The starting design is a 69-residue, largely helical minibinder that settles into no reliable position on its target, a bacterial peptidyl-prolyl cis-trans isomerase. All structures and binding effects here come from calculation rather than experiment.

Target: MRKAIQAACGVLAVMIGAACAEGEPEVMTTDSGLEYQMLREGDGASPTMNDEVVVHYRGTLTDGSQFDASYDRGEPNTFPVDGVIPGFGEALQLMSVGGHIRVTIPSELAYGEEGAGEVIGPNETLIFEIELLEIIEGG

Starting design: QNPAAEGQIDALFLAYLRGRVEGLDSPEEVRAEVRRILDRYQPNASPELRERAIREMVAWWERKRAAAQ

This is the structural model for those sequences.
């Protein structure tokens, strides 16, 4: 009785189970308070503070509103690692080329009480997805 | 293409610009630094966006210096 029921559920679970077997990535928290999930591991080098990176990214507020996305422009952006907000720079250094991270950046590691003009108010937590496409070594 | 997004392109880049200009001593230095950075990292930015970025950075820099007094 139980085995027949479990066999039928097992067949359906096998079709769906490939996605379920991977599970959701664990949420990690760094000493700085950055929270992240590594959605896809990279297989290359990790950037350092002296590097530039080529990334695709999407940024949203905690209410889900998007304030920026390279995907909407159809091309990636190049940034110096030491020139972005601290939380974004920390996230980059956790990644390897080919990786994809989701990161929640508390305002202390972003724009703080000042915010960023019209789009990001004071004390906003930011949520980014970042794909690291390439490292351009310093110099 | 989102016209509102064009006016706010690269919020991350705004933080970079602020960090680069904060310690400069004159609005002329701020304009030169912003132009140099845009030429390197945003070479396809429209003339309108470039002029706005420069103007807003000088205004931000002036307010930051006034607040530090």
């Amino acid at each position: 009785m139980r085995k027949a029921i479990q066999a039928a559920c097992g067949v359906l679970a096998v079709m769906i189970g490939a996605a379920c077997a991977e599970g959701e990535p664990e949420v990690m928290t760094t000493d700085s308070g950055l929270e992240y999930q590594m959605l896809r591991e990279g297989d290359g080098a990790s950037p350092t503070m002296n590097d530039e990176v080529v990334v695709h990214y999407r940024g949203t507020l905690t209410d889900g509103s998007q304030f920026d996305a390279s995907y909407d422009r159809g091309e990636p952006n190049t940034f110096p690692v030491d020139g972005v907000i601290p939380g974004f720079g920390e996230a980059l250094q956790l990644m390897s080329v080919g990786g994809h991270i989701r990161v929640t950046i508390p305002s202390e590691l972003a724009y703080g009480e000042e915010g960023a003009g019209e789009v990001i108010g004071p004390n906003e937590t930011l949520i980014f997805e970042i794909e690291l496409l390439e490292i351009i070594e310093g110099g | 293409q989102n016209p509102a997004a064009e006016g706010q392109i690269d919020a991350l880049f705004l933080a970079y610009l602020r960090g680069r200009v904060e310690g400069l001593d004159s609005p002329e230095e701020v304009r030169a630094e912003v132009r140099r950075i845009l030429d390197r990292y945003q070479p396809n930015a429209s003339p309108e966006l470039r002029e706005r970025a420069i103007r807003e950075m000088v205004a931000w820099w002036e307010r930051k210096r006034a607040a530090a007094q």

Every swap is made in the binder, on the best design so far, and judged against that design.

Trial 1. What does the loop swap A11L do?

Result: Predicted affinity stays about level. The binder lacks a reliable pose with either side chain, and the swap is dropped.

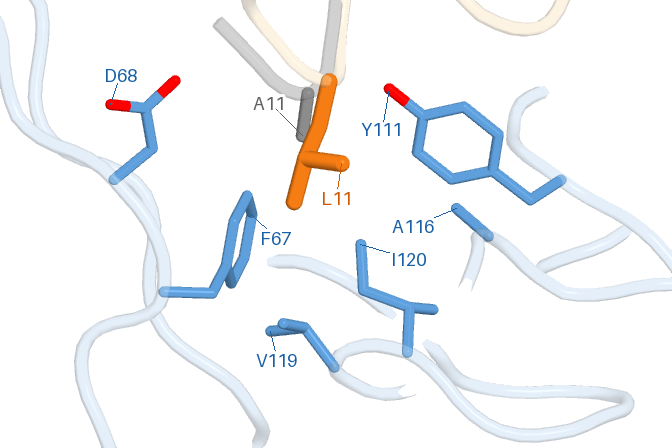
A11L near target F67, D68 and Y111, with the old side chain gray, the new one orange and target residues blue. These views use one predicted model apiece and draw its polar contacts as dashes; some don't hold up in repeat predictions, and the text doesn't count them.

Trial 2. What about Q8Y in the loop with R18Q in helix 1?

Result: The calculation is indifferent. Placement remains uncertain, so little is learned about either position, and neither swap stays.

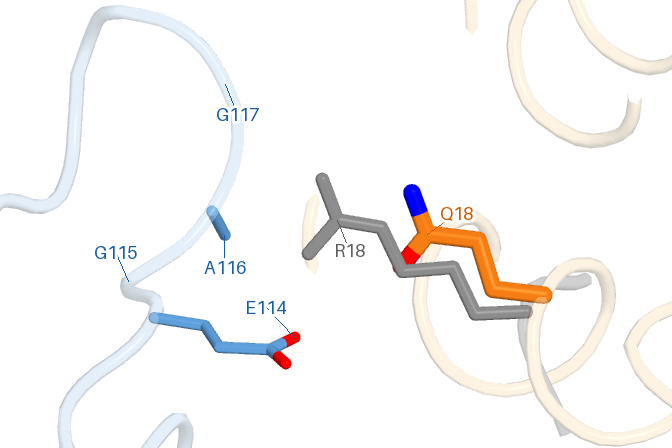
R18Q near target E114, G115 and A116.

Trial 3. How does the loop swap L12P fare?

Result: The modelled interaction gets stronger, and P12 is kept. A definite pose appears, with proline nestled against target Y57, F79, V84, F88 and F128 and a backbone hydrogen bond to target I85. Its compact, rigid ring probably suits this aromatic pocket.

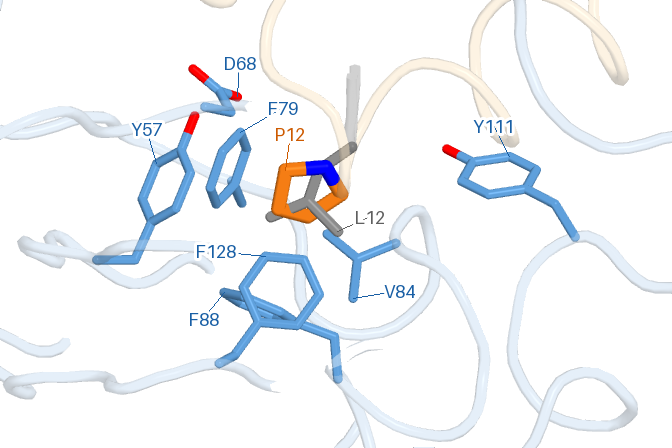
L12P among target Y57, F79, V84, F88 and F128.

Trial 4. What follows from D10Y in the same loop?

Result: Predicted affinity rises sharply, and Y10 is carried forward. D10 bonds to target R73 and N77 and touches F79, but sits near the like-charged target D68. Y10 rests on target N77 and makes a backbone hydrogen bond to D68, while binder Q8 and Q42 gain hydrogen bonds. Relieving the repulsion may outweigh losing the salt bridge.

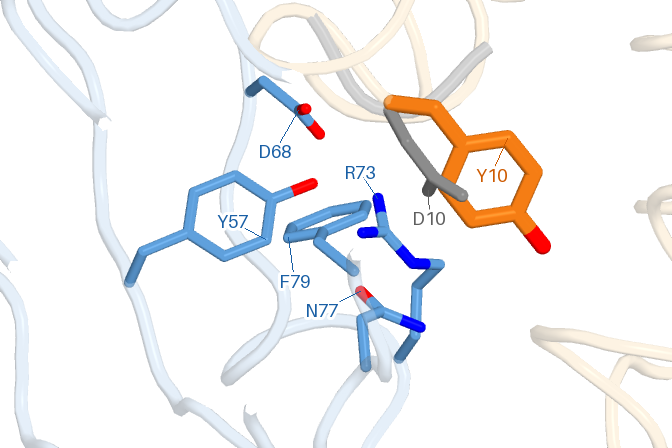
D10Y near target D68, R73 and N77.

Trial 5. What happens with Y10E and P12L together?

Result: The pair is strongly disfavored by the calculation and discarded. The binder loses its defined pose. Both returning an acid near target D68 and removing the pocket's proline could contribute.

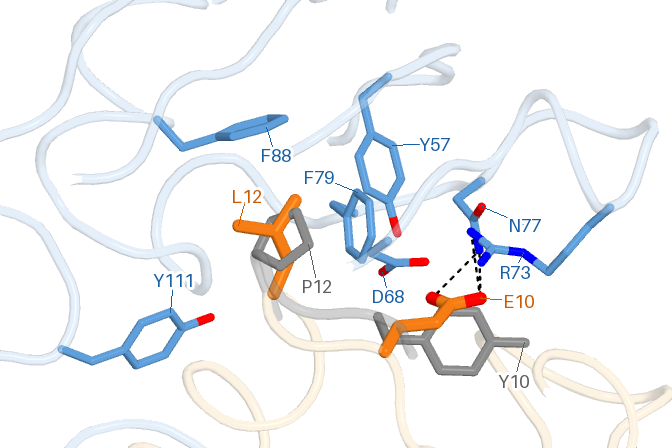
Y10E and P12L near target Y57, D68, R73 and F88.

Trial 6. How do R18M and the loop swap N44D fare?

Result: The modelled interaction hardly changes, and neither is adopted. R18 forms a salt bridge with target E114 and a hydrogen bond to the G115 backbone. M18 instead leans on target A116, which may compensate. Binder position 44 only grazes target E75 either way.

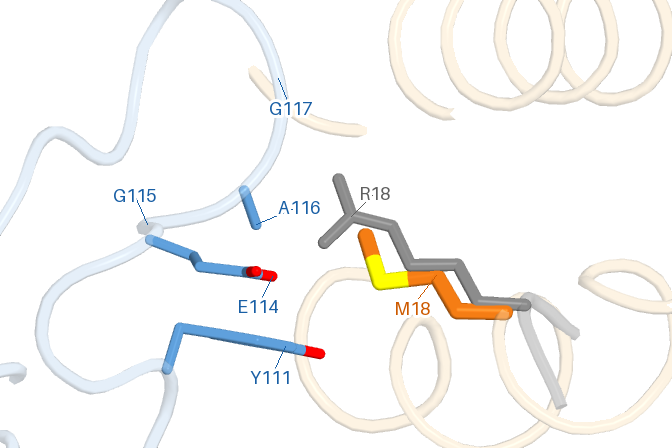
R18M near target E114, G115 and A116.

Trial 7. What does N44R do?

Result: Predicted affinity is essentially unchanged, so N44 stays. Despite its opposite charge, arginine merely brushes target E75, as asparagine does.

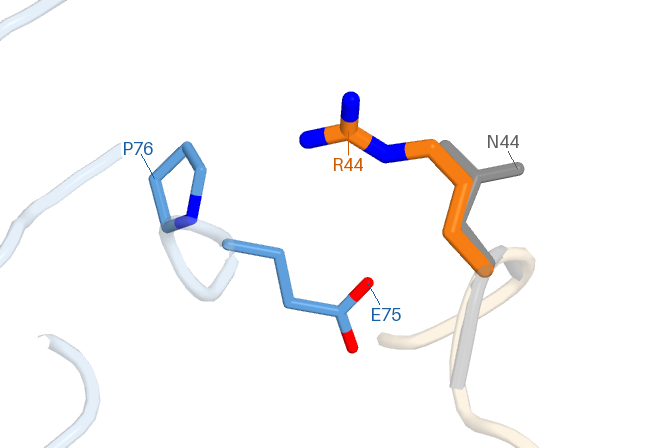
N44R near target E75 and P76.

Trial 8. What about L14Y in helix 1 with M57L in helix 3?

Result: The pair is expected to help, and both are kept. Y14 preserves leucine's packing and backbone hydrogen bond with target Y111 and also reaches A116. Binder R18 now lies against target Y111 too. Binder position 57 has no lasting target contact, so the broader ring is the likelier cause, though it is not tested alone.

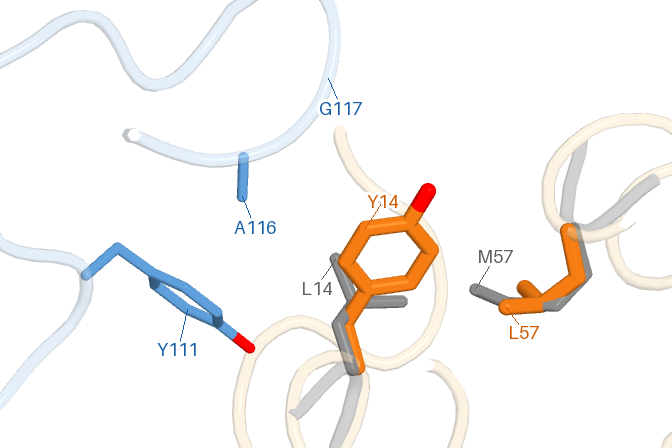
L14Y and M57L, with target Y111, A116 and G117.

Trial 9. What follows from P12V with Y41R in helix 2?

Result: Predicted affinity falls steeply, and both are rejected. Valine stays in the pocket but loses contact with target Y57 and the backbone bond to I85. R41 trades tyrosine's packing on target E52 and P80 for a salt bridge to E52, while binder R40 loses its own. Either swap could be responsible.

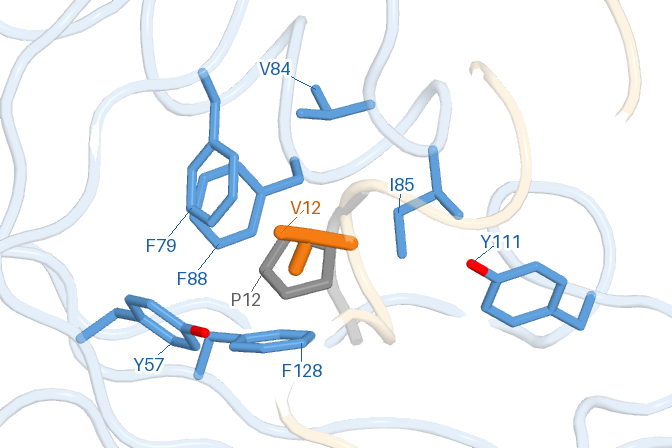
P12V among target Y57, F79, I85 and F88.

Trial 10. How does A11Y fare with L49D in helix 3?

Result: The calculation favors the pair, and both carry forward. Y11 retains alanine's contacts with target F67, D68 and Y111 and extends over A116, G117, V119 and I120, plausibly filling unused space. Binder Q8 shifts toward target D68, and binder N2 and A4 meet target D72. D49 touches target R73 as leucine does, with no salt bridge. The credit cannot be divided.

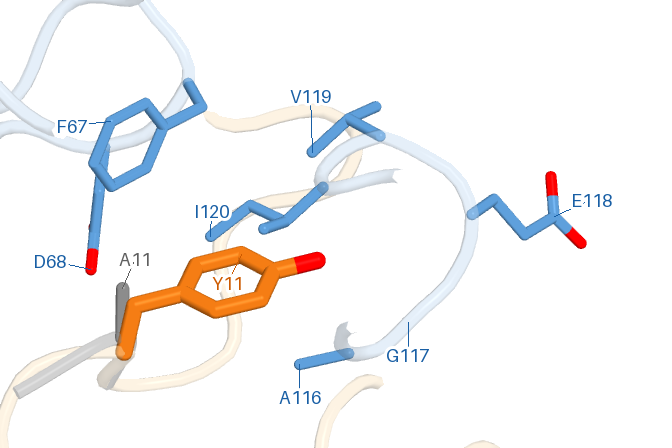
A11Y near target F67, A116, V119 and I120.

Trial 11. What does K64R in helix 3 do?

Result: It is expected to make little difference, so K64 remains. Both basic side chains only skim target E114.

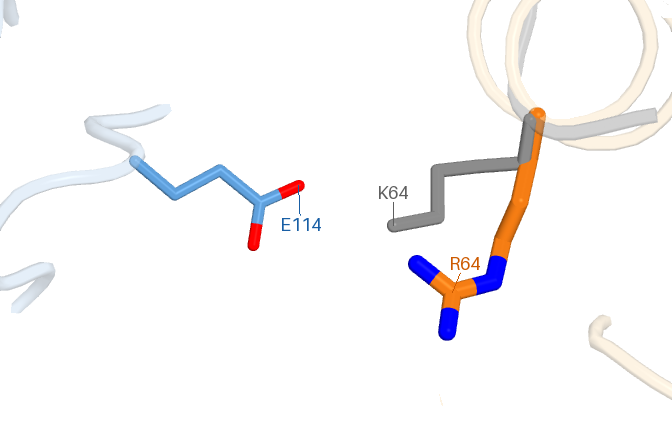
K64R near target E114.

Trial 12. What about Y41F with E56V in helix 3?

Result: The modelled interaction gets weaker, and the pair is dropped. F41 keeps tyrosine's packing on target E52, T78 and P80. V56 escapes the like charge of target E118 but gives up contact with G117, which binder Y11 also loses. Lost packing may matter, though the missing hydroxyl cannot be excluded.

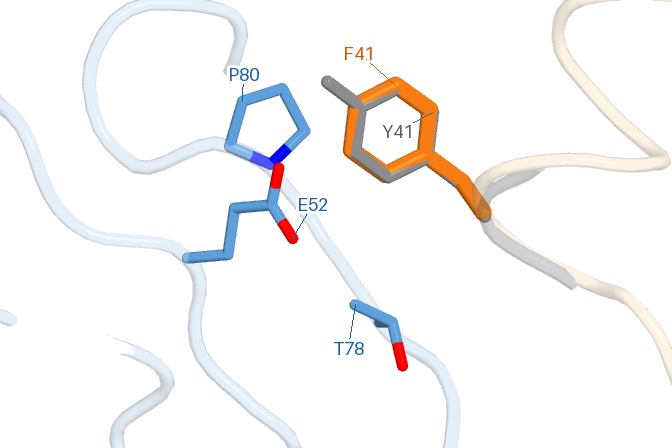
Y41F near target E52, T78 and P80.

Trial 13. How does the loop swap A45G fare?

Result: It is expected to hurt, so A45 stays. Alanine's backbone hydrogen bond to target E75 disappears, perhaps because glycine loosens the loop. Binder N2 and A4 also leave target D72.

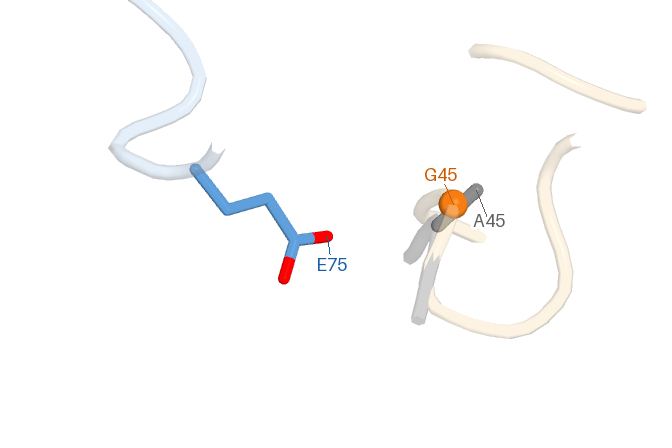
A45G near target E75.

Trial 14. What happens with Y11L and N44Y?

Result: Predicted affinity falls, and neither is kept. L11 holds the backbone bonds to target D68 and Y111 but no longer covers A116, G117, V119 or I120. Binder position 44 still scarcely meets target E75, which points to the lost ring as the likelier cause.

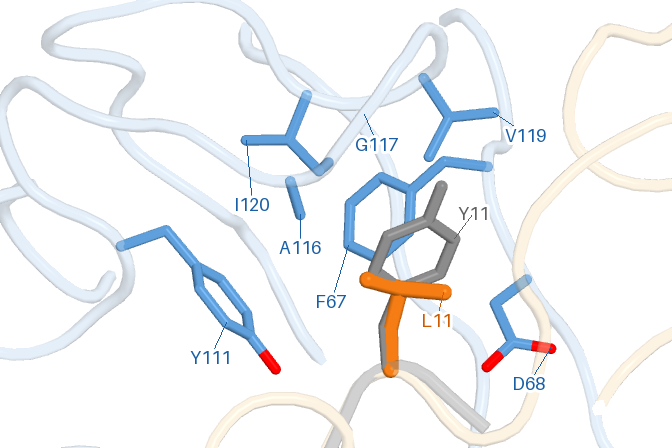
Y11L near target F67, Y111, V119 and I120.

Trial 15. What does R18M do alone on the present design?

Result: The modelled interaction gets much weaker, so R18 is retained. Methionine still lies against target Y111 but forfeits the bonds to E114 and G115. Unlike in trial 6, it gains no contact with target A116, now covered by binder Y11 and Y14. Arginine's value therefore seems to depend on its surroundings.

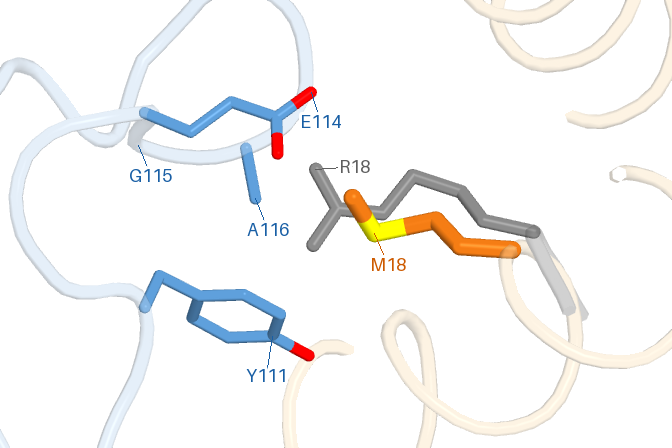
R18M near target Y111, E114, G115 and A116.

Trial 16. What about Q8Y alone?

Result: The swap is disfavored by the calculation and set aside. Q8 lies against target D68 and hydrogen-bonds to D72, R73 and the A69 backbone, whereas Y8 makes no lasting contact. The flexible amide apparently suits this polar patch. In trial 2, there was no settled pose to disturb.

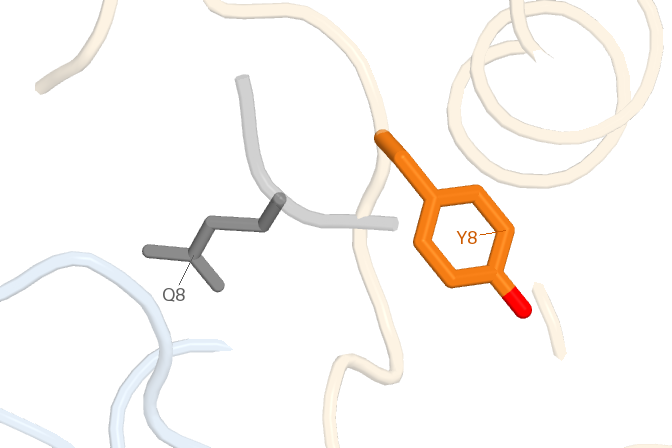
Q8Y with the old binder laid onto the new pose, and no target residue close enough to draw.

Trial 17. How does D49W fare?

Result: Predicted affinity falls markedly, and D49 stays. Both side chains touch target R73, and binder Y11 loses target G117. These small contact changes do not explain so large a drop.

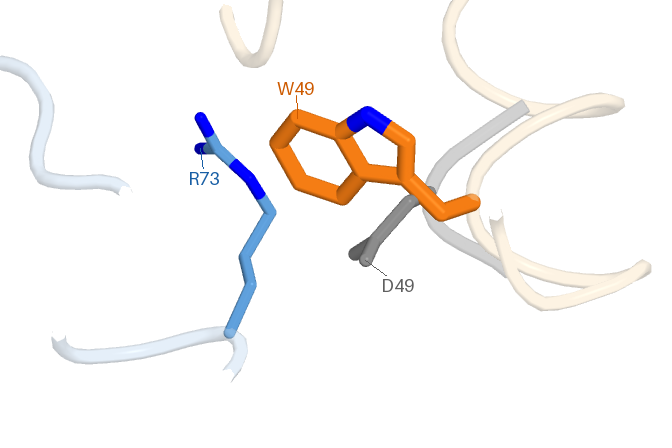
D49W beside target R73.

The best design overall comes from trial 10. It carries D10Y, A11Y, L12P, L14Y, L49D and M57L, has a confidently modelled interface, and is predicted to bind far better than the start.

Final design: QNPAAEGQIYYPFYAYLRGRVEGLDSPEEVRAEVRRILDRYQPNASPEDRERAIRELVAWWERKRAAAQ

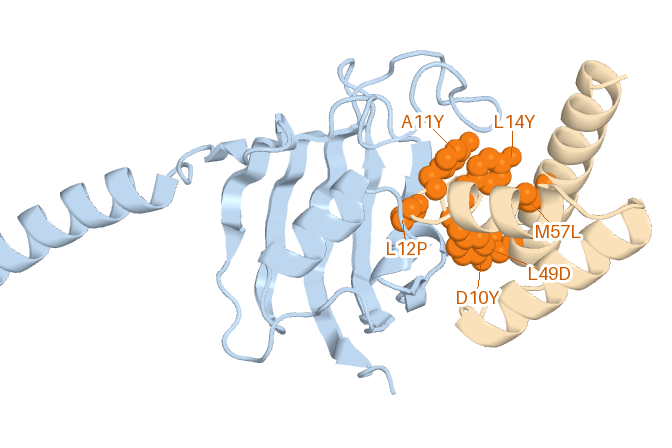
The whole final complex, with the target pale blue, the binder pale orange and side chains that differ from the start as orange spheres.

For this target, the predictions favor a binder loop that places P12 in the pocket of target Y57, F79, F88 and F128, with binder F13 alongside on target F79, P80 and V84. They favor tyrosine at binder position 10, near target R73 and N77, and probably at 11 and 14, against the target loop from Y111 to I120. Around this core, they favor polar anchors: binder Q8 for target D72 and R73, and, in the final setting, binder R18 for target E114. Binder Y41, A45 and E56 appear worth preserving, while the swaps tried at 44 and 64 offer no predicted gain.

The calculations argue against an acid at binder position 10, tyrosine at 8, glycine at 45 and tryptophan at 49. Replacing binder P12 or shrinking Y11 also looks costly, although those losses come from paired swaps.